# Side-chain replacements in a minibinder for a Pleocyemata protein

The target is an endonuclease/exonuclease/phosphatase domain-containing protein from Pleocyemata.

Target sequence: MVRPERPSHTLKIISANVRGLRTNIGDLTHNCVLRHSADVVVVTETWLNNEVEPTFGKIRGYTQWNRRDRPERTGGGVAVCFKEEVQAQHLDVVPPPHM

Starting binder, the first baseline: SDEEFNVEIIPVNIKKDDDDDEEEEEKDEKRQKKIEKILRKFAKALLILHRGAKKGNKDKKKKALKKLAAEFLWELFEALKKAEKEIEEEEEDG

Backbone model:
Amino acid sequence: MVRPERPSHTLKIISANVRGLRTNIGDLTHNCVLRHSADVVVVTETWLNNEVEPTFGKIRGYTQWNRRDRPERTGGGVAVCFKEEVQAQHLDVVPPPHM
Amino acid sequence: SDEEFNVEIIPVNIKKDDDDDEEEEEKDEKRQKKIEKILRKFAKALLILHRGAKKGNKDKKKKALKKLAAEFLWELFEALKKAEKEIEEEEEDG
């Protein structure tokens, strides 16, 4: 458990095994992301599939989740989002490298 | 002072009741370590970038850092997707 005693401006990255994002999005949002004012949020074990809408679990002030679900299974899955002030420059300036 | 820049990785595990399946717990730890390794490489790259930008004008430093951070965030996501695919393949082999 991280304690909130830091003396400087820090880019904060949460790395969370959520064990089901549908079940745990509320806990993740309030007890981890907002509590730490995270800049980047990385979650694993989302257990989402292609039928879950892309906007599911959106956190106010953060980008929509960029997800990679497992196509053939319900387990696994990874997603990342960013505080909006951090993300916007990527989409406007640099195209994805393998396009 | 506020001019110092650091990257902090905050690991969080949302766990239910203790698992009896040691193999599943071991897989979870392997996944987490792989993701944290990627995040540490990302943090190191950002710190190097920040130190380089600190030599220049502060306004240019902020704009350059935001732009390059966005580029590294895209690369981070690509690396995370690749890691997830590798983990999936390892689970199929195991």

Nothing here is measured: all structures and effects on binding are a model's predictions.

## Mutant 1: I9V+I14N+E88Q

Binder loop residue I14 packs against target V18 and N24 and shares a backbone hydrogen bond with N17. Binder I9 grazes target I13 and S15, and binder E88 rests against target R70.

If these replacements are introduced, binding is predicted to weaken, so the baseline stays. The pose shifts, and binder N14 trades the old contacts for target R19. Binder V9 and Q88 make only glancing contact. Lost hydrophobic packing at 14 is a plausible cause, though not isolated here.

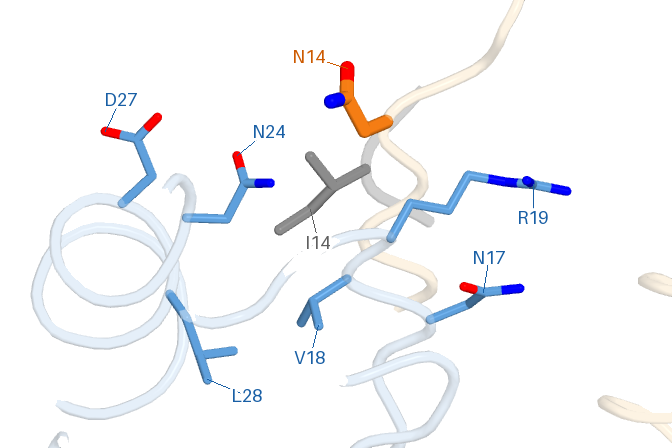
I14N near target N17, V18, R19 and N24, with the old side chain gray, the new one orange and target residues blue. The close-ups each come from a single predicted structure, whose polar contacts are dashed; the discussion ignores those that don't recur across predictions.

## Mutant 2: E8Q+I10M+V12T

These positions lie on the binder strand that pairs with the target backbone from L11 to N17. Binder I10 also touches target K12, I14 and H36, while binder V12 touches target A16 and C32.

The modeled combination appears to impair binding and is dropped. Binder Q8 and M10 preserve the contacts, but T12 loses the backbone hydrogen bond to target N17. A hydroxyl may suit the nonpolar A16/C32 patch poorly, although the other replacements could contribute.

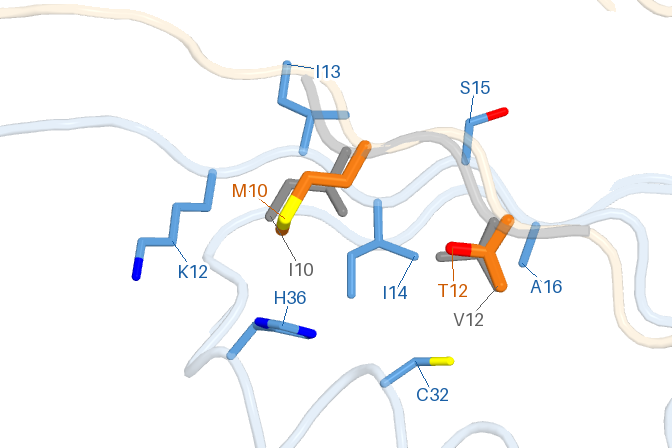
I10M+V12T beside target I14, A16, C32 and H36.

## Mutant 3: L80Q

L80, on the binder's second helix, leans on target V42.

If the binder undergoes L80Q, its complex is expected to form as readily, and the baseline stands. In a shifted pose, Q80 meets target T44 and V78 and hydrogen-bonds to E45, which loses its salt bridge with binder R31. The gains and losses may cancel.

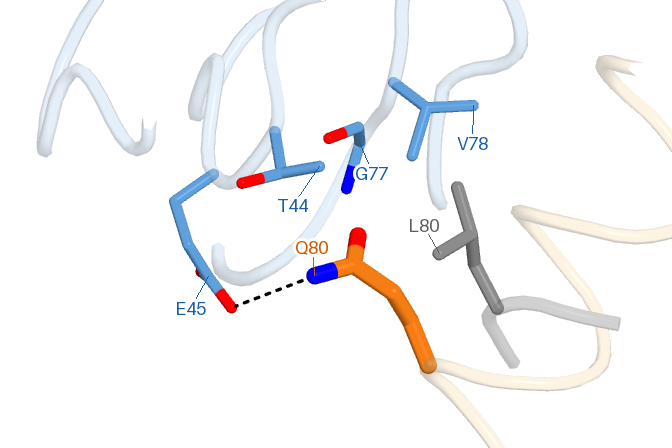
L80Q near target T44, E45 and V78, with the old binder laid onto the new pose.

## Mutant 4: F77L

Binder F77, on the second helix, contacts target N66 and V80.

Predicted binding strength for F77L seems level with the baseline, which keeps F77. Leucine retains both contacts and adds target R68, while binder E4 engages target R6, P7 and H9. The aromatic ring appears dispensable.

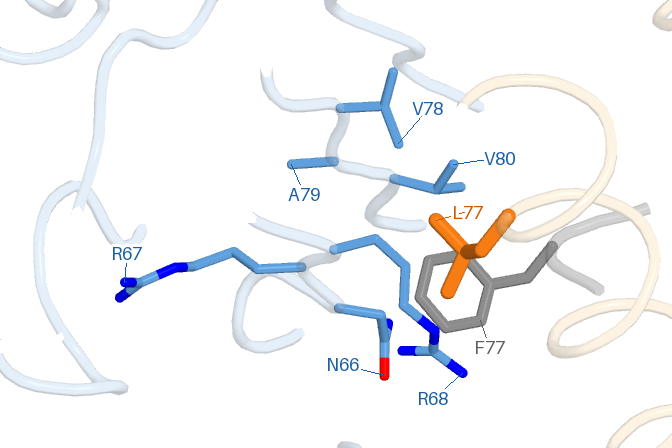
F77L beside target N66, R68 and V80.

## Mutant 5: L73F+L76F+E92K

On the binder's second helix, L73 touches target F82, while L76 and E92 have no persistent partner.

The combination is computed to be binding-neutral and is not kept. Binder F73 spreads over target N66, V80, F82, L91 and V93, binder F76 reaches target V42, and K92 stays free. The pose shifts and packing on target L11, K12 and I13 is reduced, possibly offsetting what the larger rings add.

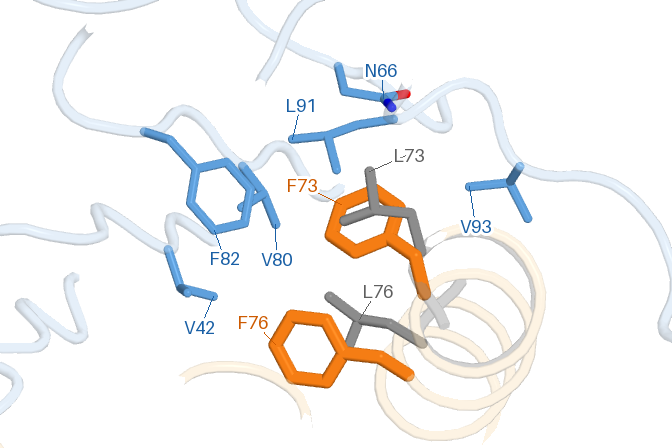
L73F+L76F near target V42, V80, F82 and L91, with the old binder laid onto the new pose.

## Mutant 6: D19E

Binder D19 sits in an acidic loop with no lasting target contact.

If D19E were made, predicted binding would probably be untouched, so D19 remains. Glutamate finds no steady partner either, and the same charge on a longer side chain presumably changes little.

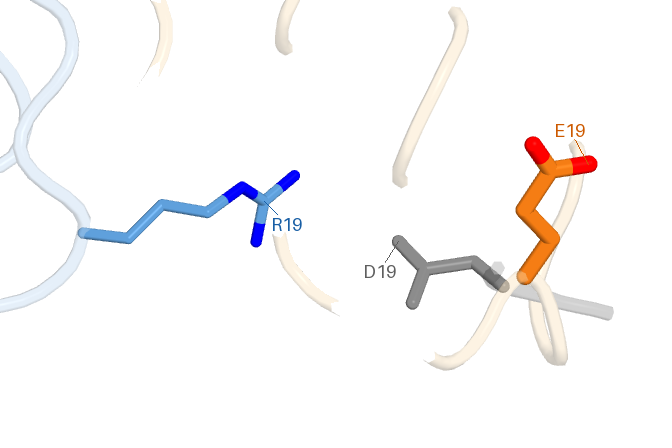
Binder D19E, shown with target R19.

## Mutant 7: V12P+E84H+D93N

Binder V12 pairs with the backbone of target S15 and N17. On the binder's second helix, E84 forms a salt bridge with target R70, hydrogen-bonds to the G77 backbone and touches V78. Binder D93 has no regular contact.

If these replacements are introduced, binding is predicted to weaken greatly, and they are discarded. No reliable bound arrangement emerges, so the new contacts are unknown. Proline lacks the amide hydrogen used in strand pairing, making V12P a likely cause, though losing the charge at 84 may add to it.

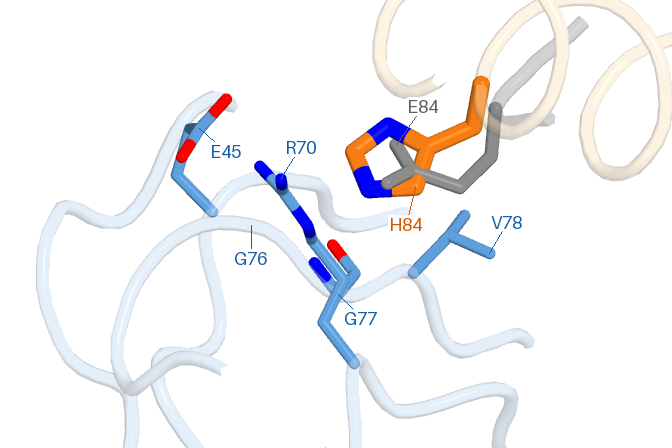
E84H, shown with target R70, G77 and V78.

## Mutant 8: L39F+K67H+E84A

L39, on the binder's first helix, contacts target I13. Binder K67 has no steady partner, and E84 holds target R70, G77 and V78.

What is modeled here appears to impair binding, and the baseline is retained. Binder F39 adds target V40 and V42, but A84 only brushes target V78. The pose moves, separating binder I35 from target T44. Either the missing salt bridge or the bulk at 39 could be responsible.

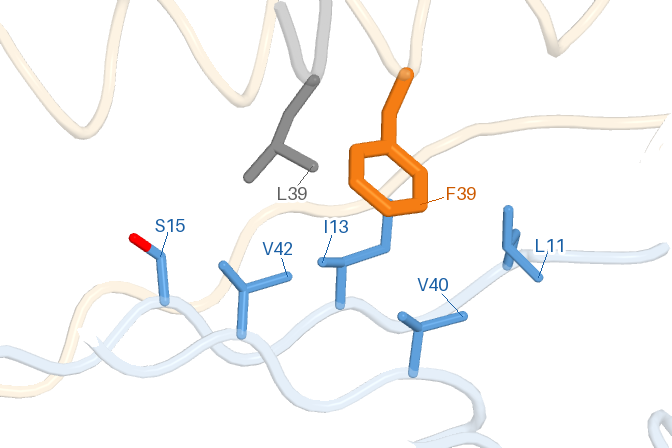
L39F beside target I13, V40 and V42.

## Mutant 9: E8R+D28E+L73F

Binder E8 pairs with the backbone of target L11 and I13. Binder D28, on the first helix, bridges to target R19 but lies near the like-charged E45. Binder L73 touches target F82.

With these replacements, the complex is expected to form as readily, and none is carried forward. Binder R8 keeps the pairing, E28 keeps the bridge, and F73 adds target L11, V40, V86 and L91. Position 8 probably tolerates charge reversal because it binds through its backbone. Again, wider contact at 73 brings no evident gain.

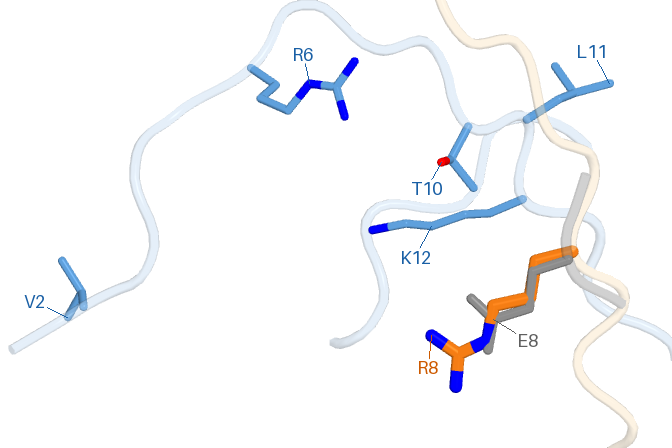
E8R near target T10, L11 and K12.

## Mutant 10: L76Q

Binder L76, on the second helix, makes no sustained contact with the target.

Computed binding strength for L76Q seems lower than for the baseline, so leucine stays. Q76 also lacks a partner, and the contacts do not explain the decline. Leucine may help the binder's own helices pack, a role that phenylalanine in mutant 5 could also fill.

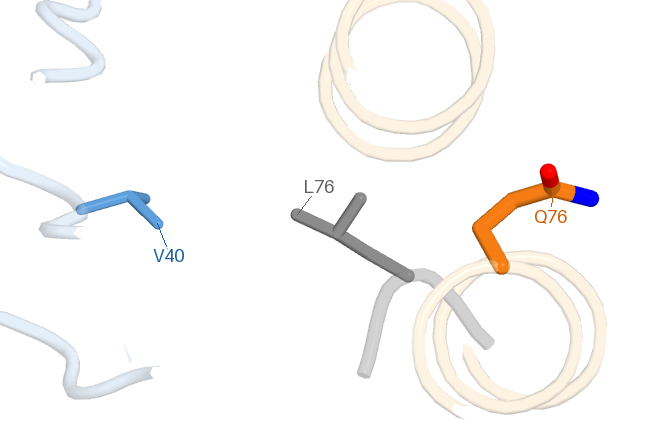
L76Q, shown with target V40.

## Mutant 11: I14T

Binder I14 lies against target V18 and N24, with its backbone bonded to that of N17.

I14T is a predicted loss for binding and is set aside. In a shifted pose, threonine hydrogen-bonds to the target N17 backbone but gives up the packing. This single replacement supports the inference from mutant 1 that small polar side chains suit this site poorly.

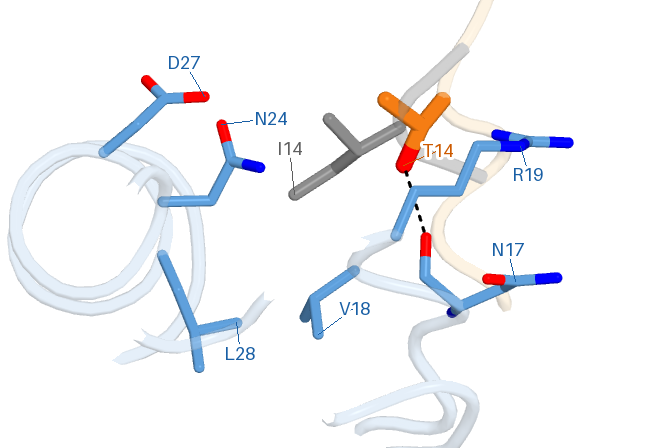
I14T beside target N17, V18 and N24.

## Mutant 12: D28N

Binder D28 forms a salt bridge with target R19, close to the negative charge of target E45.

If D28N were made, modeled binding would probably be untouched, and the baseline holds. N28 hydrogen-bonds to target N17 instead. Removing the charge ends both an attraction and a repulsion, which may balance.

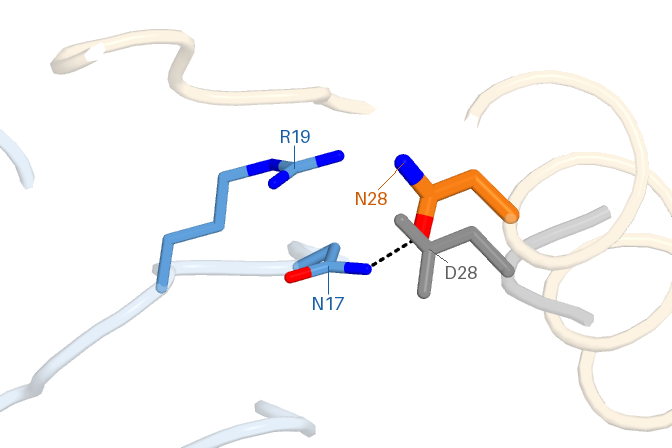
D28N near target N17 and R19.

## Mutant 13: E8W+L73G+L80V

Binder E8 pairs with target L11 and I13, while binder L73 and L80 rest on target F82 and V42, respectively.

If these replacements are introduced, binding is expected to weaken, so they are not adopted. W8 keeps the pairing and adds target K12, but binder G73 and V80 scarcely reach the target in the altered pose. Reduced hydrophobic packing and glycine's tendency to destabilize helices are both plausible causes.

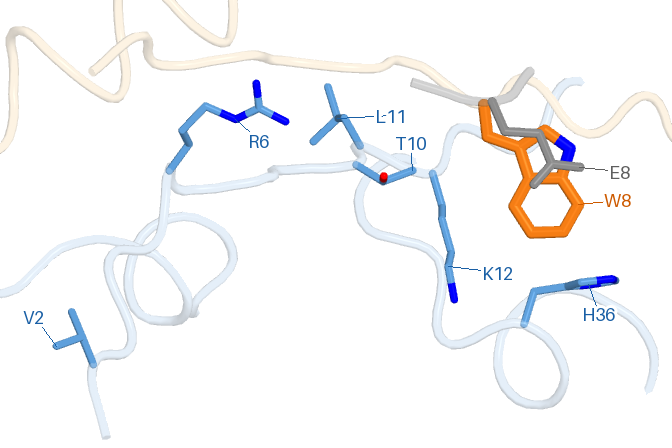
E8W near target T10, L11 and K12.

## Mutant 14: W74D

Binder W74, on the second helix, has no consistent target partner.

What is modeled in this case is W74D, and it appears to enhance binding. This mutant becomes the baseline. D74 forms a salt bridge with target R68, and the pose shifts: binder F42 and A69 settle on target F82, and binder L65 on target Q87. Binder F5, D28 and I35 lose their contacts with target L11, R19 and T44, respectively. The new charge pair may anchor the helix in a more favorable position.

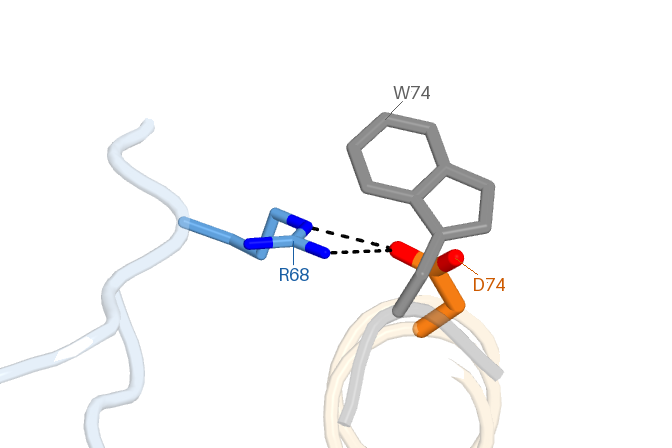
W74D and target R68, with the old binder laid onto the new pose.

## Mutant 15: N6R

In the W74D baseline, binder strand residue N6 touches target T10 and pairs with the L11 backbone.

If the binder undergoes N6R, the complex is predicted to form as readily, and N6 is retained. Arginine loses the T10 contact but keeps the backbone bond, which is probably what matters here.

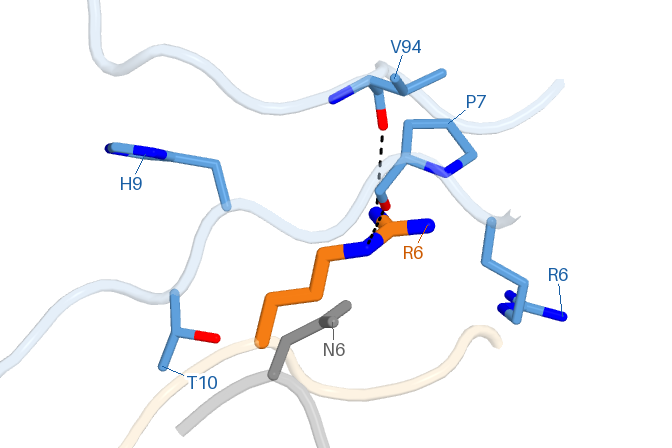
N6R near target H9 and T10.

## Mutant 16: I14F+E29A+F77A

Binder I14 now contacts target V18, N24 and L28, with backbone hydrogen bonds to N17 and R19. Binder E29, on the first helix, has no steady partner, and binder F77 lies against target R68, D69, R70 and V78.

Predicted binding strength for this mutant seems higher than for the baseline, and all three replacements are carried forward. F14 keeps the earlier contacts and extends its packing to target N17, D27 and C32. Binder A29 stays free, and A77 just skims target V78. The ring probably fills its site better, but the alanines' contributions cannot be separated from it.

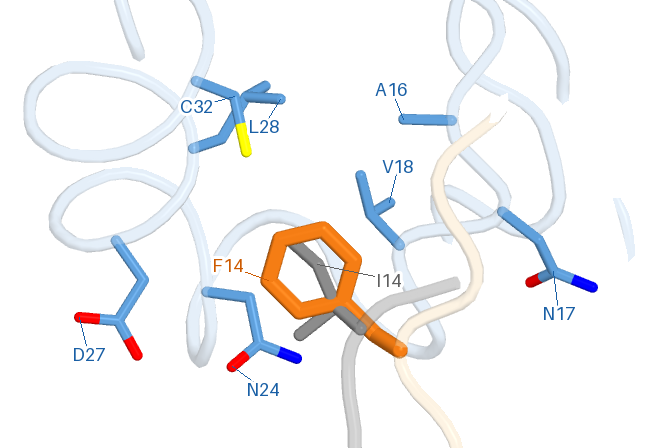
I14F among target V18, N24, D27, L28 and C32.

## Mutant 17: N13D

N13, at the end of the binder strand, hydrogen-bonds to target R19.

N13D is modeled as binding-neutral and is left out. Aspartate forms a salt bridge with target R19 and touches N17, but binder F14 loses its backbone bond to the former and its packing on the latter. The bridge seems to replace existing interactions rather than add to them.

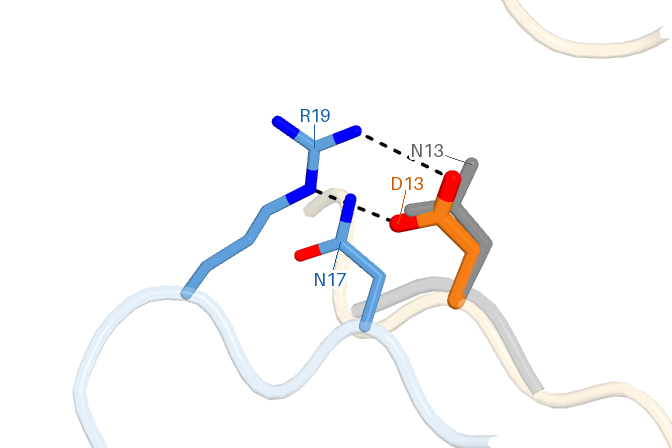
N13D beside target N17 and R19.

## Mutant 18: H50R+K61R+A69Q

Binder H50, on the first helix, contacts target H90 and L91. On the second helix, K61 hydrogen-bonds to the target A88 backbone and A69 touches target F82.

If these replacements were made, predicted binding would probably be untouched, so the baseline stays. Binder R50 keeps target H90 and bonds to the S8 backbone, binder Q69 bonds to target N66, and R61 loses the A88 bond. Exchanging one set of polar contacts for another may yield little.

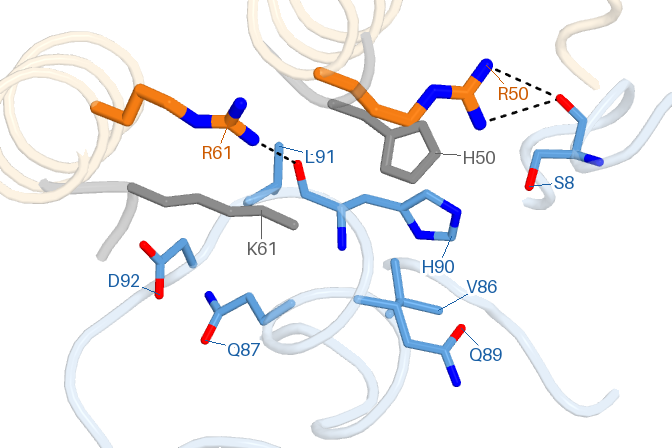
H50R+K61R near target S8, H90 and L91.

## Mutant 19: A69Q

Binder A69 presents its methyl group to target F82.

If A69Q is introduced alone, binding is predicted to stay about the same, and alanine is kept. Glutamine retains target F82, reaches V80 and hydrogen-bonds to N66. As in mutant 18, binder K62 and L65 lose contact with target Q87 and F82, respectively, suggesting that the longer side chain gains at its neighbors' expense.

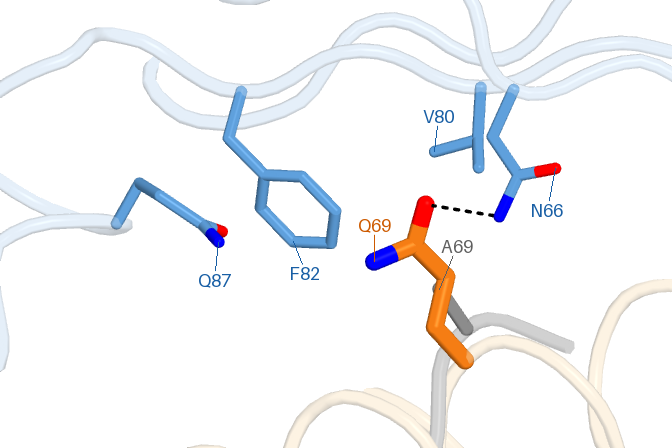
A69Q beside target N66, V80 and F82.

## Final design: I14F+E29A+W74D+F77A

The best design is mutant 16, which includes W74D. Its predicted binding is far better than that of the start, and its interface is modeled with confidence.

Final sequence: SDEEFNVEIIPVNFKKDDDDDEEEEEKDAKRQKKIEKILRKFAKALLILHRGAKKGNKDKKKKALKKLAAEFLDELAEALKKAEKEIEEEEEDG

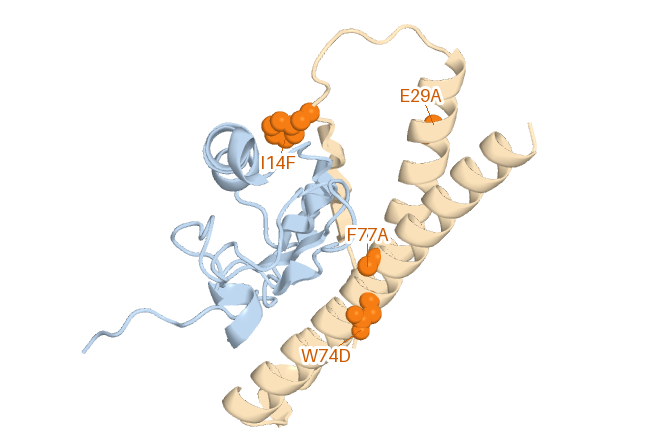
The final complex, with the target pale blue, the binder pale orange and side chains that differ from the start as orange spheres.

## What the predictions favor for this target

The predictions favor a binder strand whose positions 6, 8, 10 and 12 pair with the target backbone from L11 to N17. Positions 6 and 8 tolerate arginine, whereas 10 and 12 carry branched hydrophobic side chains against target I14/H36 and A16/C32. Binder position 14 favors a large hydrophobic residue, with phenylalanine covering target V18, N24, L28 and C32 in the best design.

On the second helix, acidic residues complement the target's arginines. Binder D74 pairs with target R68, and W74D is the only predicted gain isolated to one replacement. Binder E84 meets target R70 and R73, and binder E88 also meets R73. Nonpolar helix faces supply the packing: binder F42, L65 and A69 surround target F82, while binder L39, F72, L73 and L76 cover target V42, V78 and V80.

The predictions disfavor small polar residues at binder position 14 and glutamine at 76. Proline or threonine at 12, glycine at 73 and loss of the acid at 84 are also best avoided, though each appears only alongside other replacements. Added contacts alone are a poor guide to predicted binding, since larger side chains and new polar bonds often come with losses elsewhere in the interface.